A minibinder against a protein-tyrosine-phosphatase from Planctomycetota

The surface covered by this binder was made mostly of loops, on a protein-tyrosine-phosphatase from Planctomycetota. One loop presented a pair of neighboring tyrosines, and another offered a tryptophan and a histidine among acidic residues. The binder, 63 residues long, met them mainly with two helices. Structures and outcomes alike are computer predictions of binding, not measurements.

Target sequence: MSTERTSVLFVCLGNICRSPMARWVMIDLARDRGVLQRLDIDSCGTGDWHSGEPADPRSATCAARNGLKTDHVARQFARDDGERFEYILVMDRSNQRDVLAMGAPKHKVRLLRSFDPLLIDAHERELEVPDPYYGGEQGFEQMYQMIRRACNGLLDTLPLR

Starting binder sequence: QKPIVYKSAEEIEAMYQDFYAETVARMRRNFPVGDGEFAALVEENRPLILLDFQRKYSHVRLR

Structure prediction before any mutation:
């Protein structure tokens, strides 16, 4: 018999920095809570020019320093992702605009940090995970911390059994 | 797996300038530092911005 799983897709621009980190963190937190078997977790990008590439080495290094596994192959948001995933969680408002334009159902698309319990009443501009790609190493650690807090809040919210 | 598209040099330059402007605008939002520091950040990343443009439009060739 089919096991009902909650499906979650993390989306950023290139699928090499932010959305791979979100996937790694979500898998790790879900495993620690004993609910990983209740989830289908993936990531993608709105752009395609890094497709086939591993994660950015700075993201991978940050993740490894925090005990996470970092296997990854970048991919673009595909036409059927809108139907396949129940939660489409974007890193910023540009990702949101782009994934909606690519056909994602509006009711499934949310900013990831809207699940951060410390940001429950925050304006949308405060709910973004800034792209660290053109910055220095500190931006990657800040990205990790933002993502981890939001993913913990997400797991508290998801209808898992 | 995008189909090859041929464009003039002038068209490709315009595409690059649009990509560059969009990239700098995203950087401005992501790095709320003073104007001097921001200008230095953009200059430091200029070669990478060009490479990213070439990746994005690898299917575009000069007519």
């Amino acid at each position: 018999m089919s096991t009902e799983r909650t499906s979650v897709l993390f989306v950023c621009l290139g699928n090499i920095c932010r959305s791979p980190m979100a996937r790694w963190v979500m898998i790790d937190l879900a495993r620690d809570r004993g609910v990983l078997q209740r989830l289908d977790i993936d990531s993608c990008g709105t752009g395609d020019w890094h497709s086939g590439e591993p994660a950015d080495p700075r993201s991978a290094t940050c993740a490894a320093r925090n005990g996470l596994k970092t296997d990854h192959v970048a991919r673009q948001f595909a036409r059927d992702d809108g139907e396949r995933f129940e939660y489409i969680l974007v890193m910023d408002r540009s990702n949101q605009r782009d994934v909606l334009a690519m056909g994602a159902p509006k009711h499934k698309v949310r900013l990831l940090r809207s699940f951060d319990p410390l940001l429950i009443d925050a304006h949308e501009r405060e709910l973004e995970v800034p792209d660290p790609y053109y910055g220095g190493e500190q931006g990657f650690e800040q990205m990790y911390q933002m993502i981890r807090r939001a993913c913990n809040g997400l797991l508290d919210t998801l209808p898992l059994r | 797996q995008k189909p090859i598209v041929y464009k003039s040099a002038e068209e490709i330059e315009a595409m690059y300038q649009d990509f560059y402007a969009e990239t700098v605008a995203r950087m401005r939002r992501n790095f709320p530092v003073g104007d001097g520091e921001f200008a230095a950040l953009v200059e430091e990343n200029r070669p990478l911005i060009l490479l990213d443009f070439q990746r994005k439009y690898s299917h575009v060739r000069l007519r």

In each round a script made one replacement in the best design so far, the incumbent, and the result was compared with it. The starting binder was the first incumbent.

Round 1. Binder Arg55 to His altered a residue of the second helix that lay against the target's Trp49 and His50. The variant was predicted to bind worse and was dropped. It could not be placed reliably on the target, so its contacts were unknown. Histidine is shorter than arginine and usually uncharged, and it may have suited this acid-flanked patch less well.

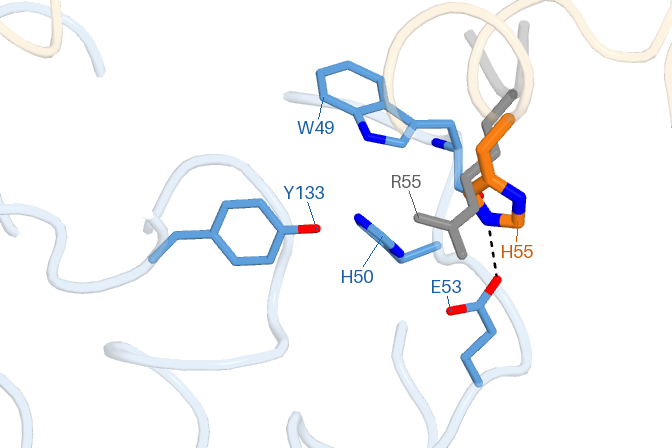
Arg55 to His beside target Trp49, His50, Glu53 and Tyr133, with the old side chain gray, the new one orange and the target's residues blue. Only one of the repeated predictions is pictured each time, with dashes for its possible hydrogen bonds; only those that persist from model to model count as bonds in the text.

Round 2. Binder Met27 to Arg changed a side chain of the first helix that rested on the target's Tyr134. The predicted loss was large, and methionine stayed. No dependable binding arrangement emerged. A plausible reading is that this spot beside the tyrosine ring accommodated a flexible, nonpolar chain much more easily than a bulky charged group.

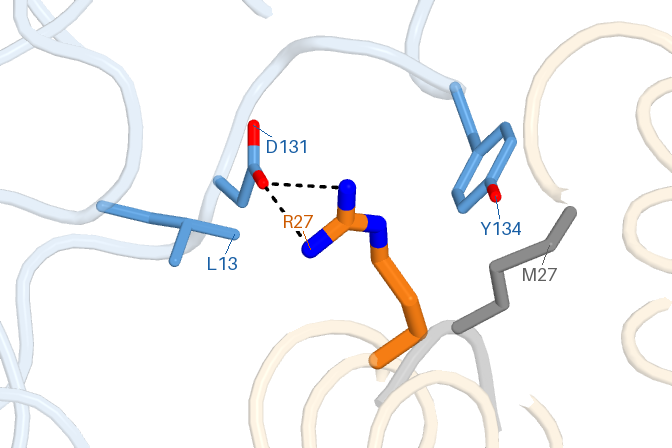
Met27 to Arg, shown with target Leu13, Asp131 and Tyr134.

Round 3. Binder Phe31 to Ser removed a ring, in the loop after the first helix, that touched the target's Tyr134 and Gly135. The variant scored about level with the incumbent, which remained in place. Serine made no lasting contact with the target, suggesting that the ring's packing contributed little at this stage.

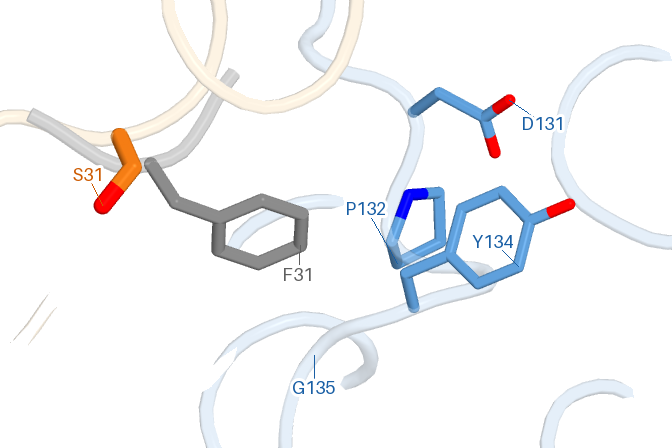
Phe31 to Ser, shown with target Asp131, Pro132, Tyr134 and Gly135.

Round 4. Binder Arg55 to Val returned to the residue covering the target's Trp49 and His50. This was computed to be unfavorable and was not kept. The position of the binder was again uncertain. Valine, like histidine, lacks arginine's length and dependable positive charge, so either property might have mattered.

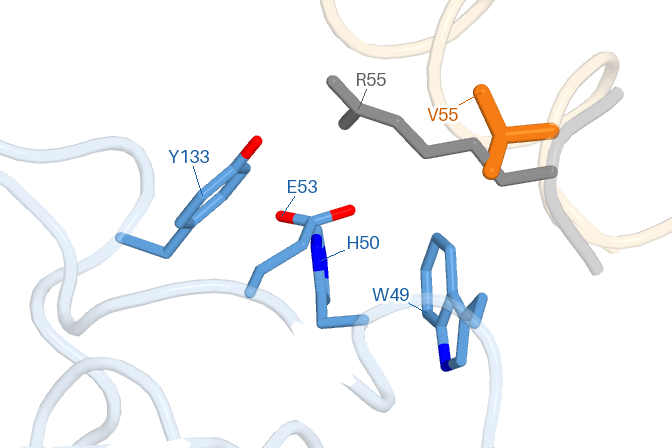
Arg55 to Val near target Trp49, His50, Glu53 and Tyr133.

Round 5. Binder Phe31 to Tyr added a hydroxyl to the ring that met the target's Tyr134 and Gly135. Predicted binding was essentially unchanged, and phenylalanine was retained. Tyrosine preserved the packing and formed hydrogen bonds to the target backbone at Asp131, Pro132, Tyr134 and Gly135. Those bonds may only have repaid the cost of taking polar groups out of water.

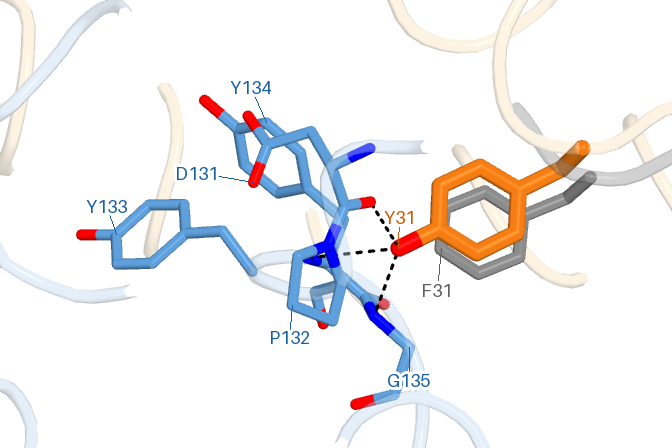
Phe31 to Tyr beside the target loop from Asp131 to Gly135.

Round 6. Binder Ala25 to Arg changed a position on the first helix that had no regular contact with the target. The variant was predicted to bind better and became the incumbent. Arginine also stayed clear of the target, so the contacts did not explain the gain. An indirect effect on the helix or on the binder's overall charge was possible.

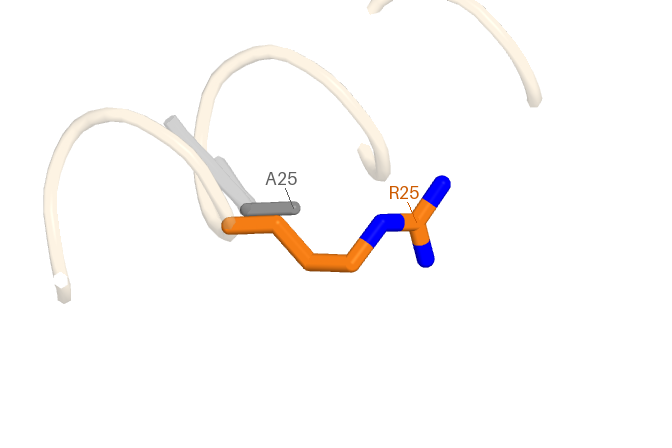
Ala25 to Arg, with no target residue close enough to be drawn.

Round 7. Binder Arg55 to His was tried on the design carrying Arg25, where Arg55 lay against the target's Trp49 and His50 and formed a salt bridge with Glu53. It scored below the incumbent and was discarded. Histidine touched Trp49 and hydrogen-bonded to its backbone and to Glu53, but the salt bridge and the packing on His50 were gone. Together with the earlier rounds here, this suggested a preference for a long, positive side chain.

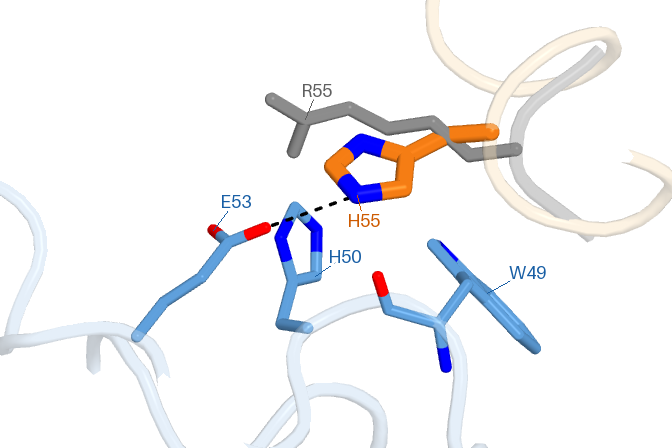
Arg55 to His, shown with target Trp49, His50 and Glu53.

Round 8. Binder Asn30 to Asp put a negative charge on a residue of the first helix that nestled against the target's Pro130 and Asp131 and hydrogen-bonded to the Asp131 backbone. The predicted gain was large, and Asp30 joined Arg25 in the incumbent. Aspartate kept those contacts while sitting near the target's Asp92 and Asp131, which would ordinarily repel it. A carboxylate can accept a stronger hydrogen bond from a backbone NH than an amide can, which may have helped, but the contacts alone did not account for such a gain.

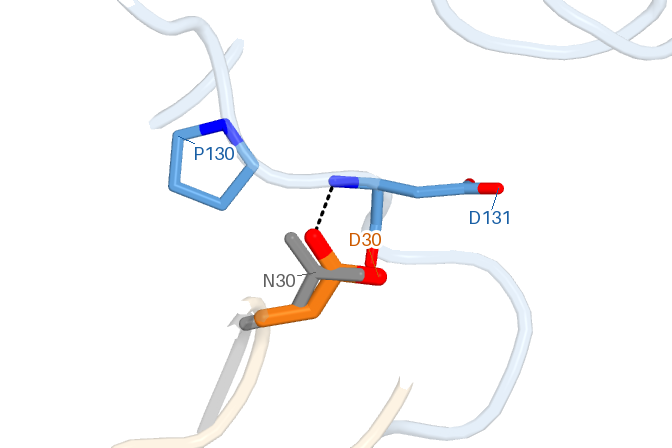
Asn30 to Asp against target Pro130 and Asp131.

Round 9. Binder Thr23 to Leu enlarged a side chain of the first helix that touched the target's Tyr134. The variant was predicted to bind far worse, so threonine stayed. Leucine still lay against Tyr134, leaving no obvious missing contact to blame. Its extra bulk may have crowded the ring or the binder residues around it.

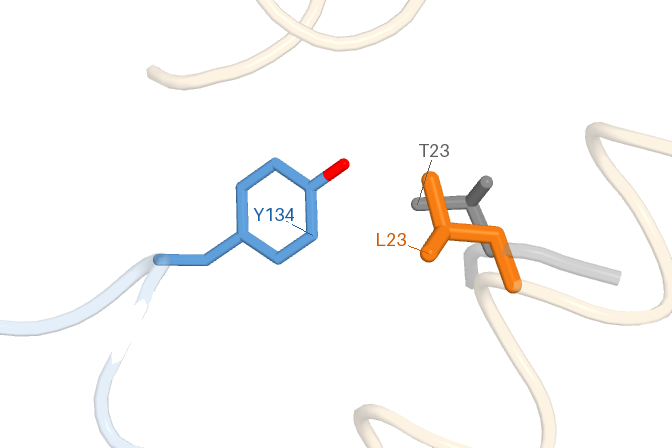
Thr23 to Leu next to target Tyr134.

Round 10. Binder Asn45 to Tyr replaced a residue of the second helix that leaned on the target's Tyr134 and hydrogen-bonded to its backbone. The result was a predicted loss, and the incumbent stood. Tyrosine touched Tyr134 and Gly135, with its hydrogen bond now going to the Gly135 backbone. The compact amide was probably better placed to hold the main chain of Tyr134.

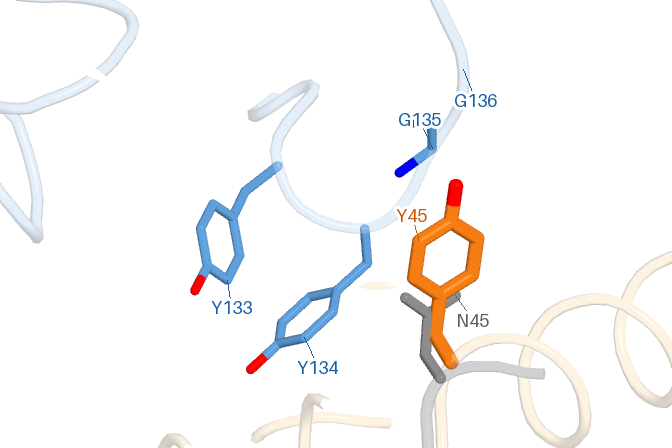
Asn45 to Tyr, shown with target Tyr133, Tyr134, Gly135 and Gly136.

Round 11. Binder Leu41 to Asn changed a residue of the second helix that only grazed the target's Tyr134. The replacement was computed to be strongly unfavorable and was set aside. Asparagine made equally faint contact, and a salt bridge appeared elsewhere, between binder Arg29 and target Asp92. Neither explained the loss. Leucine may have supported the binder's own packing, a job poorly suited to a polar residue that is also less at home in a helix.

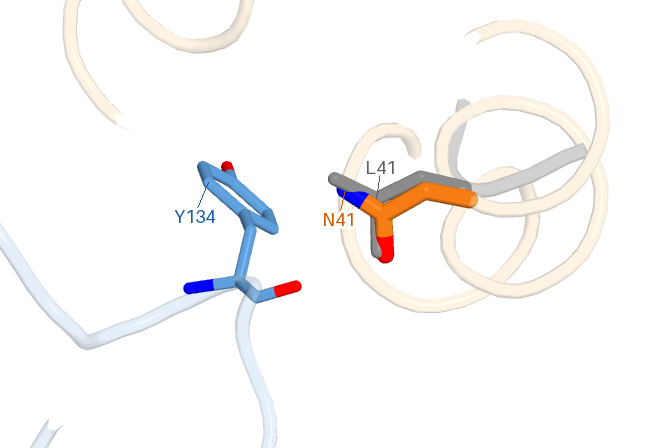
Leu41 to Asn near target Tyr134.

Round 12. Binder Asp52 to Glu lengthened an acidic residue of the second helix that touched the target's Tyr133 and hydrogen-bonded to Tyr133 and Tyr134. The variant scored above the incumbent and took its place, now carrying Arg25, Asp30 and Glu52. Glutamate kept its contacts with Tyr133 and exchanged the bond to Tyr134 for bonds to Trp49 and His50. Nearby, binder Arg55 gained a hydrogen bond to target His50 and regained its salt bridge with Glu53. The extra methylene apparently let the carboxylate link the two target loops.

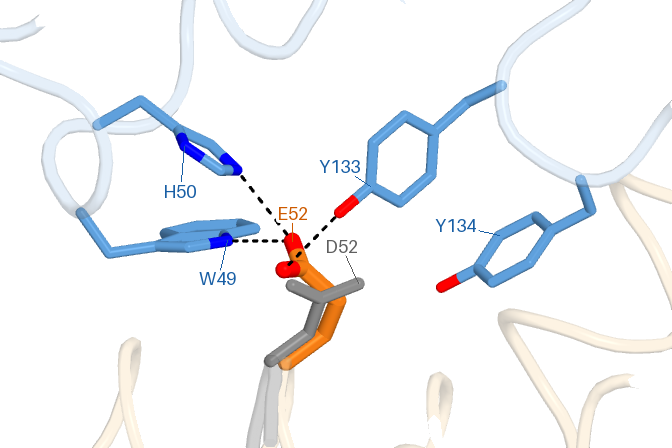
Asp52 to Glu among target Trp49, His50, Tyr133 and Tyr134.

Round 13. Binder Met27 to Phe placed an aromatic ring where methionine met the target's Tyr134. Predicted binding fell sharply, and the variant was dropped. No trustworthy placement on the target was found. Since arginine had also fared badly here, nonpolar character alone seemed insufficient, and methionine's slim, pliable shape probably mattered.

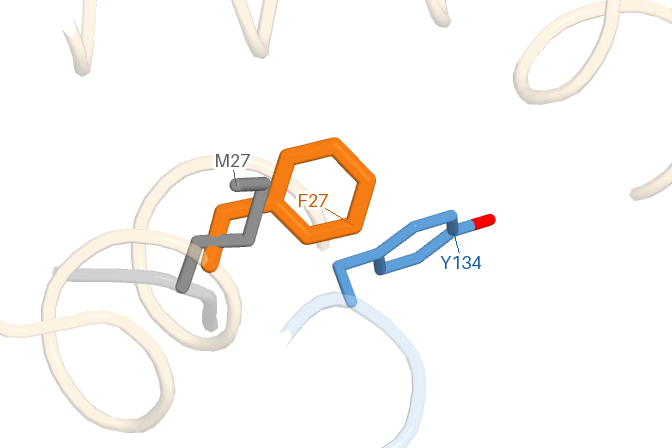
Met27 to Phe beside target Tyr134.

Round 14. Binder Glu52 to His exchanged the acid that touched the target's Tyr133 and hydrogen-bonded to Trp49, His50 and Tyr133. The variant scored far below the incumbent, and glutamate remained. The modelled complex was too uncertain to read contacts from. A stiff ring without negative charge presumably could not stand in for a carboxylate, whether that of glutamate or of the earlier aspartate.

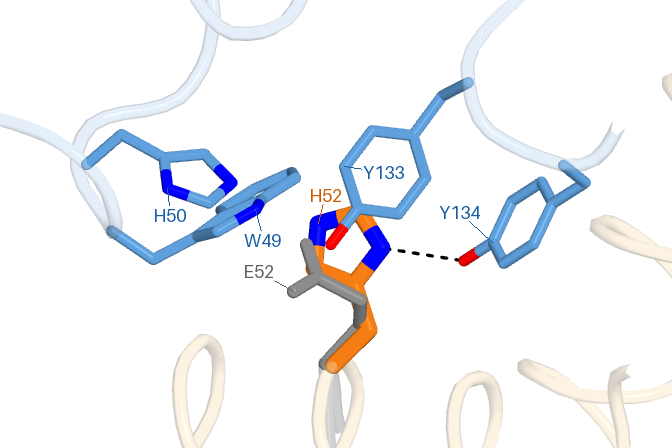
Glu52 to His, shown with target Trp49, His50, Tyr133 and Tyr134.

Round 15. Binder Lys56 to Ser shortened a residue of the second helix that lay against the target's Trp49. This brought a large predicted loss and was not carried forward. Serine still touched Trp49, while binder Asp30 no longer sat close to target Asp92, hinting at a shift in the complex. Lysine's long chain and positive charge probably suited the tryptophan ring and its acidic surroundings better.

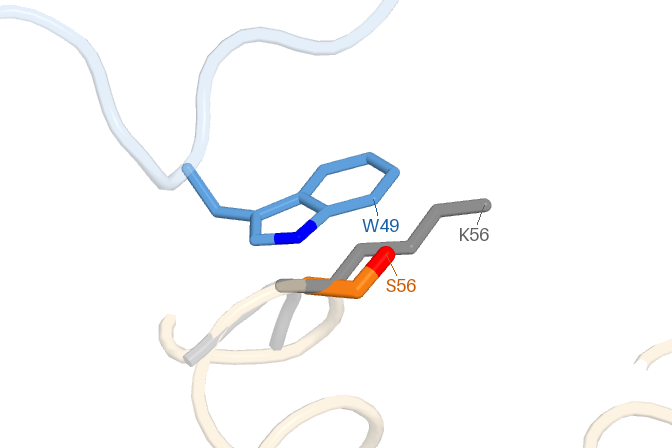
Lys56 to Ser against target Trp49.

Round 16. Binder Phe31 to Leu revisited the loop residue, which by now touched the target's Pro132 as well as Tyr134 and Gly135. The variant was predicted to bind worse, so phenylalanine stayed. Leucine merely brushed Tyr134 and Gly135, and binder Arg29 traded its proximity to target Arg93 for a salt bridge with Asp92. Lost packing was an incomplete explanation, because serine had given up its contacts at no evident cost. The ring may have mattered more in this later design.

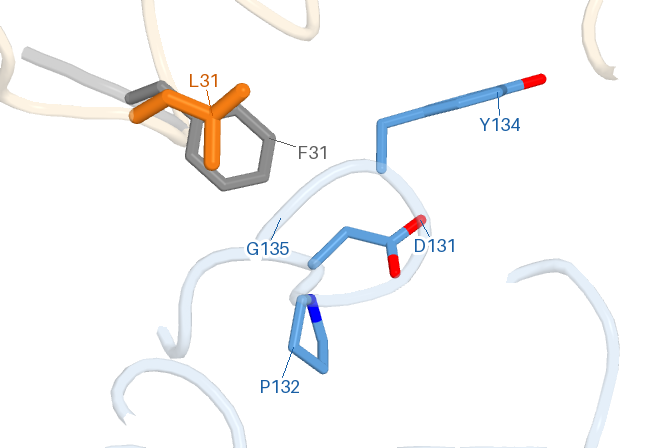
Phe31 to Leu, shown with target Asp131, Pro132, Tyr134 and Gly135.

Round 17. Binder Arg26 to Ala trimmed a side chain of the first helix that, in this incumbent, formed a salt bridge with the target's Asp98. The replacement was computed to be unfavorable and was left behind. Alanine had no persistent target contact, and binder Arg29 and Asp30 were no longer near target Arg93 and Asp92, respectively. Those pairings had been between like charges, so the broken salt bridge was the likelier cause.

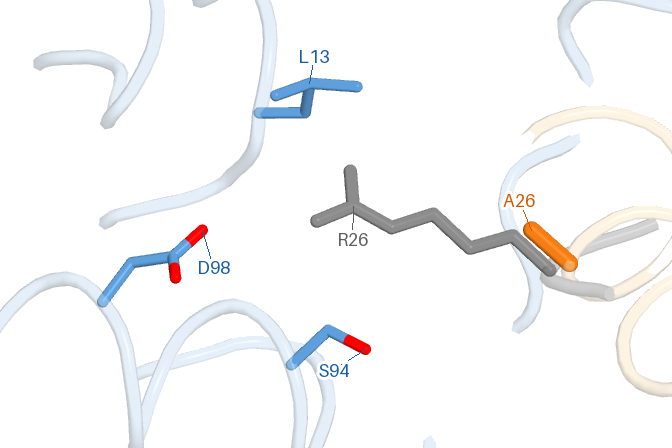
Arg26 to Ala near target Leu13, Ser94 and Asp98.

Round 18. Binder Asp30 to Leu replaced the acid that sat against the target's Pro130 and Asp131, near Asp92, and hydrogen-bonded to the Asp131 backbone. The variant was predicted to bind much worse, and aspartate was kept. The binder had no well-defined position on the target. Leucine removed the like-charge pairing but could not make the backbone hydrogen bond shared by asparagine and aspartate, which suggested that this bond was the more important feature.

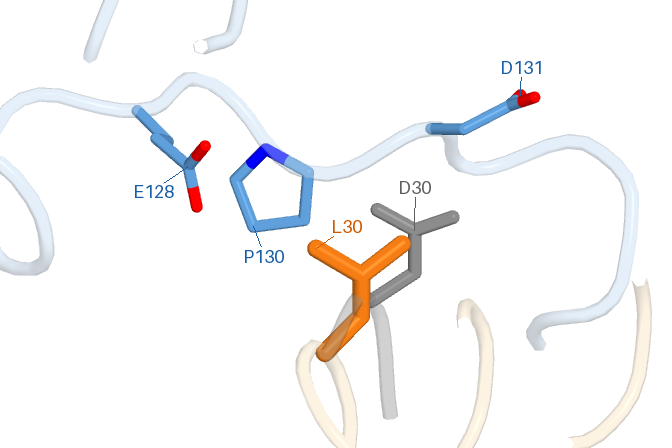
Asp30 to Leu, shown with target Glu128, Pro130 and Asp131.

The best design overall was the one from round 12, combining Ala25 to Arg, Asn30 to Asp and Asp52 to Glu. It was predicted to bind far better than the starting binder, and its interface was modelled with confidence.

Final binder sequence: QKPIVYKSAEEIEAMYQDFYAETVRRMRRDFPVGDGEFAALVEENRPLILLEFQRKYSHVRLR

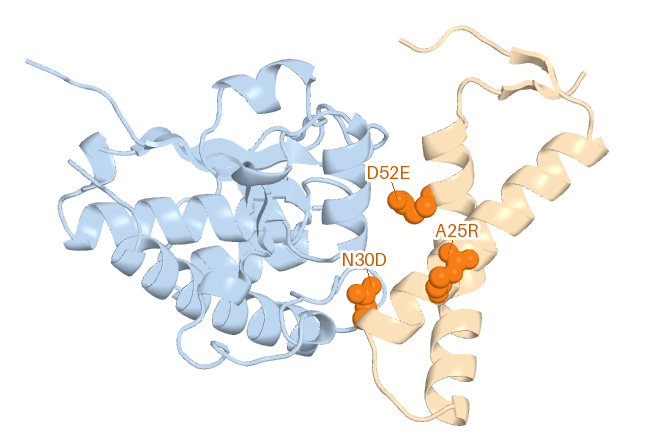
The whole final complex, with the target pale blue, the binder pale orange and the side chains that differ from the start as orange spheres.

What did this target want from a binder? The predictions favored a close fit around its Tyr134: a small threonine at binder position 23, a flexible methionine at 27 and an asparagine at 45 bonded to the target backbone. Binder Leu48 and Ile49 also lined this site but were never varied. Leucine was preferred to asparagine at 41 despite its slight contact. Position 31 tolerated serine and tyrosine early on, although phenylalanine later scored above leucine.

Around that center, the predictions favored well-placed charges. Aspartate at binder position 30 bonded to the backbone of target Asp131, and glutamate at 52 linked target Tyr133 with Trp49 and His50. Long, positive side chains were preferred at binder positions 55 and 56, against target Trp49, and at 26, opposite target Asp98. Arginine at 25 was favored without touching the target.

The predictions argued against bulkier side chains at binder positions 23, 27 and 45, against leucine at 30 or histidine at 52, and against shortening the basic residues at 26, 55 and 56. They also cautioned against judging a replacement by its contacts alone: added hydrogen bonds at 31 brought no predicted gain, while an acid placed near other acids at 30 brought a large one.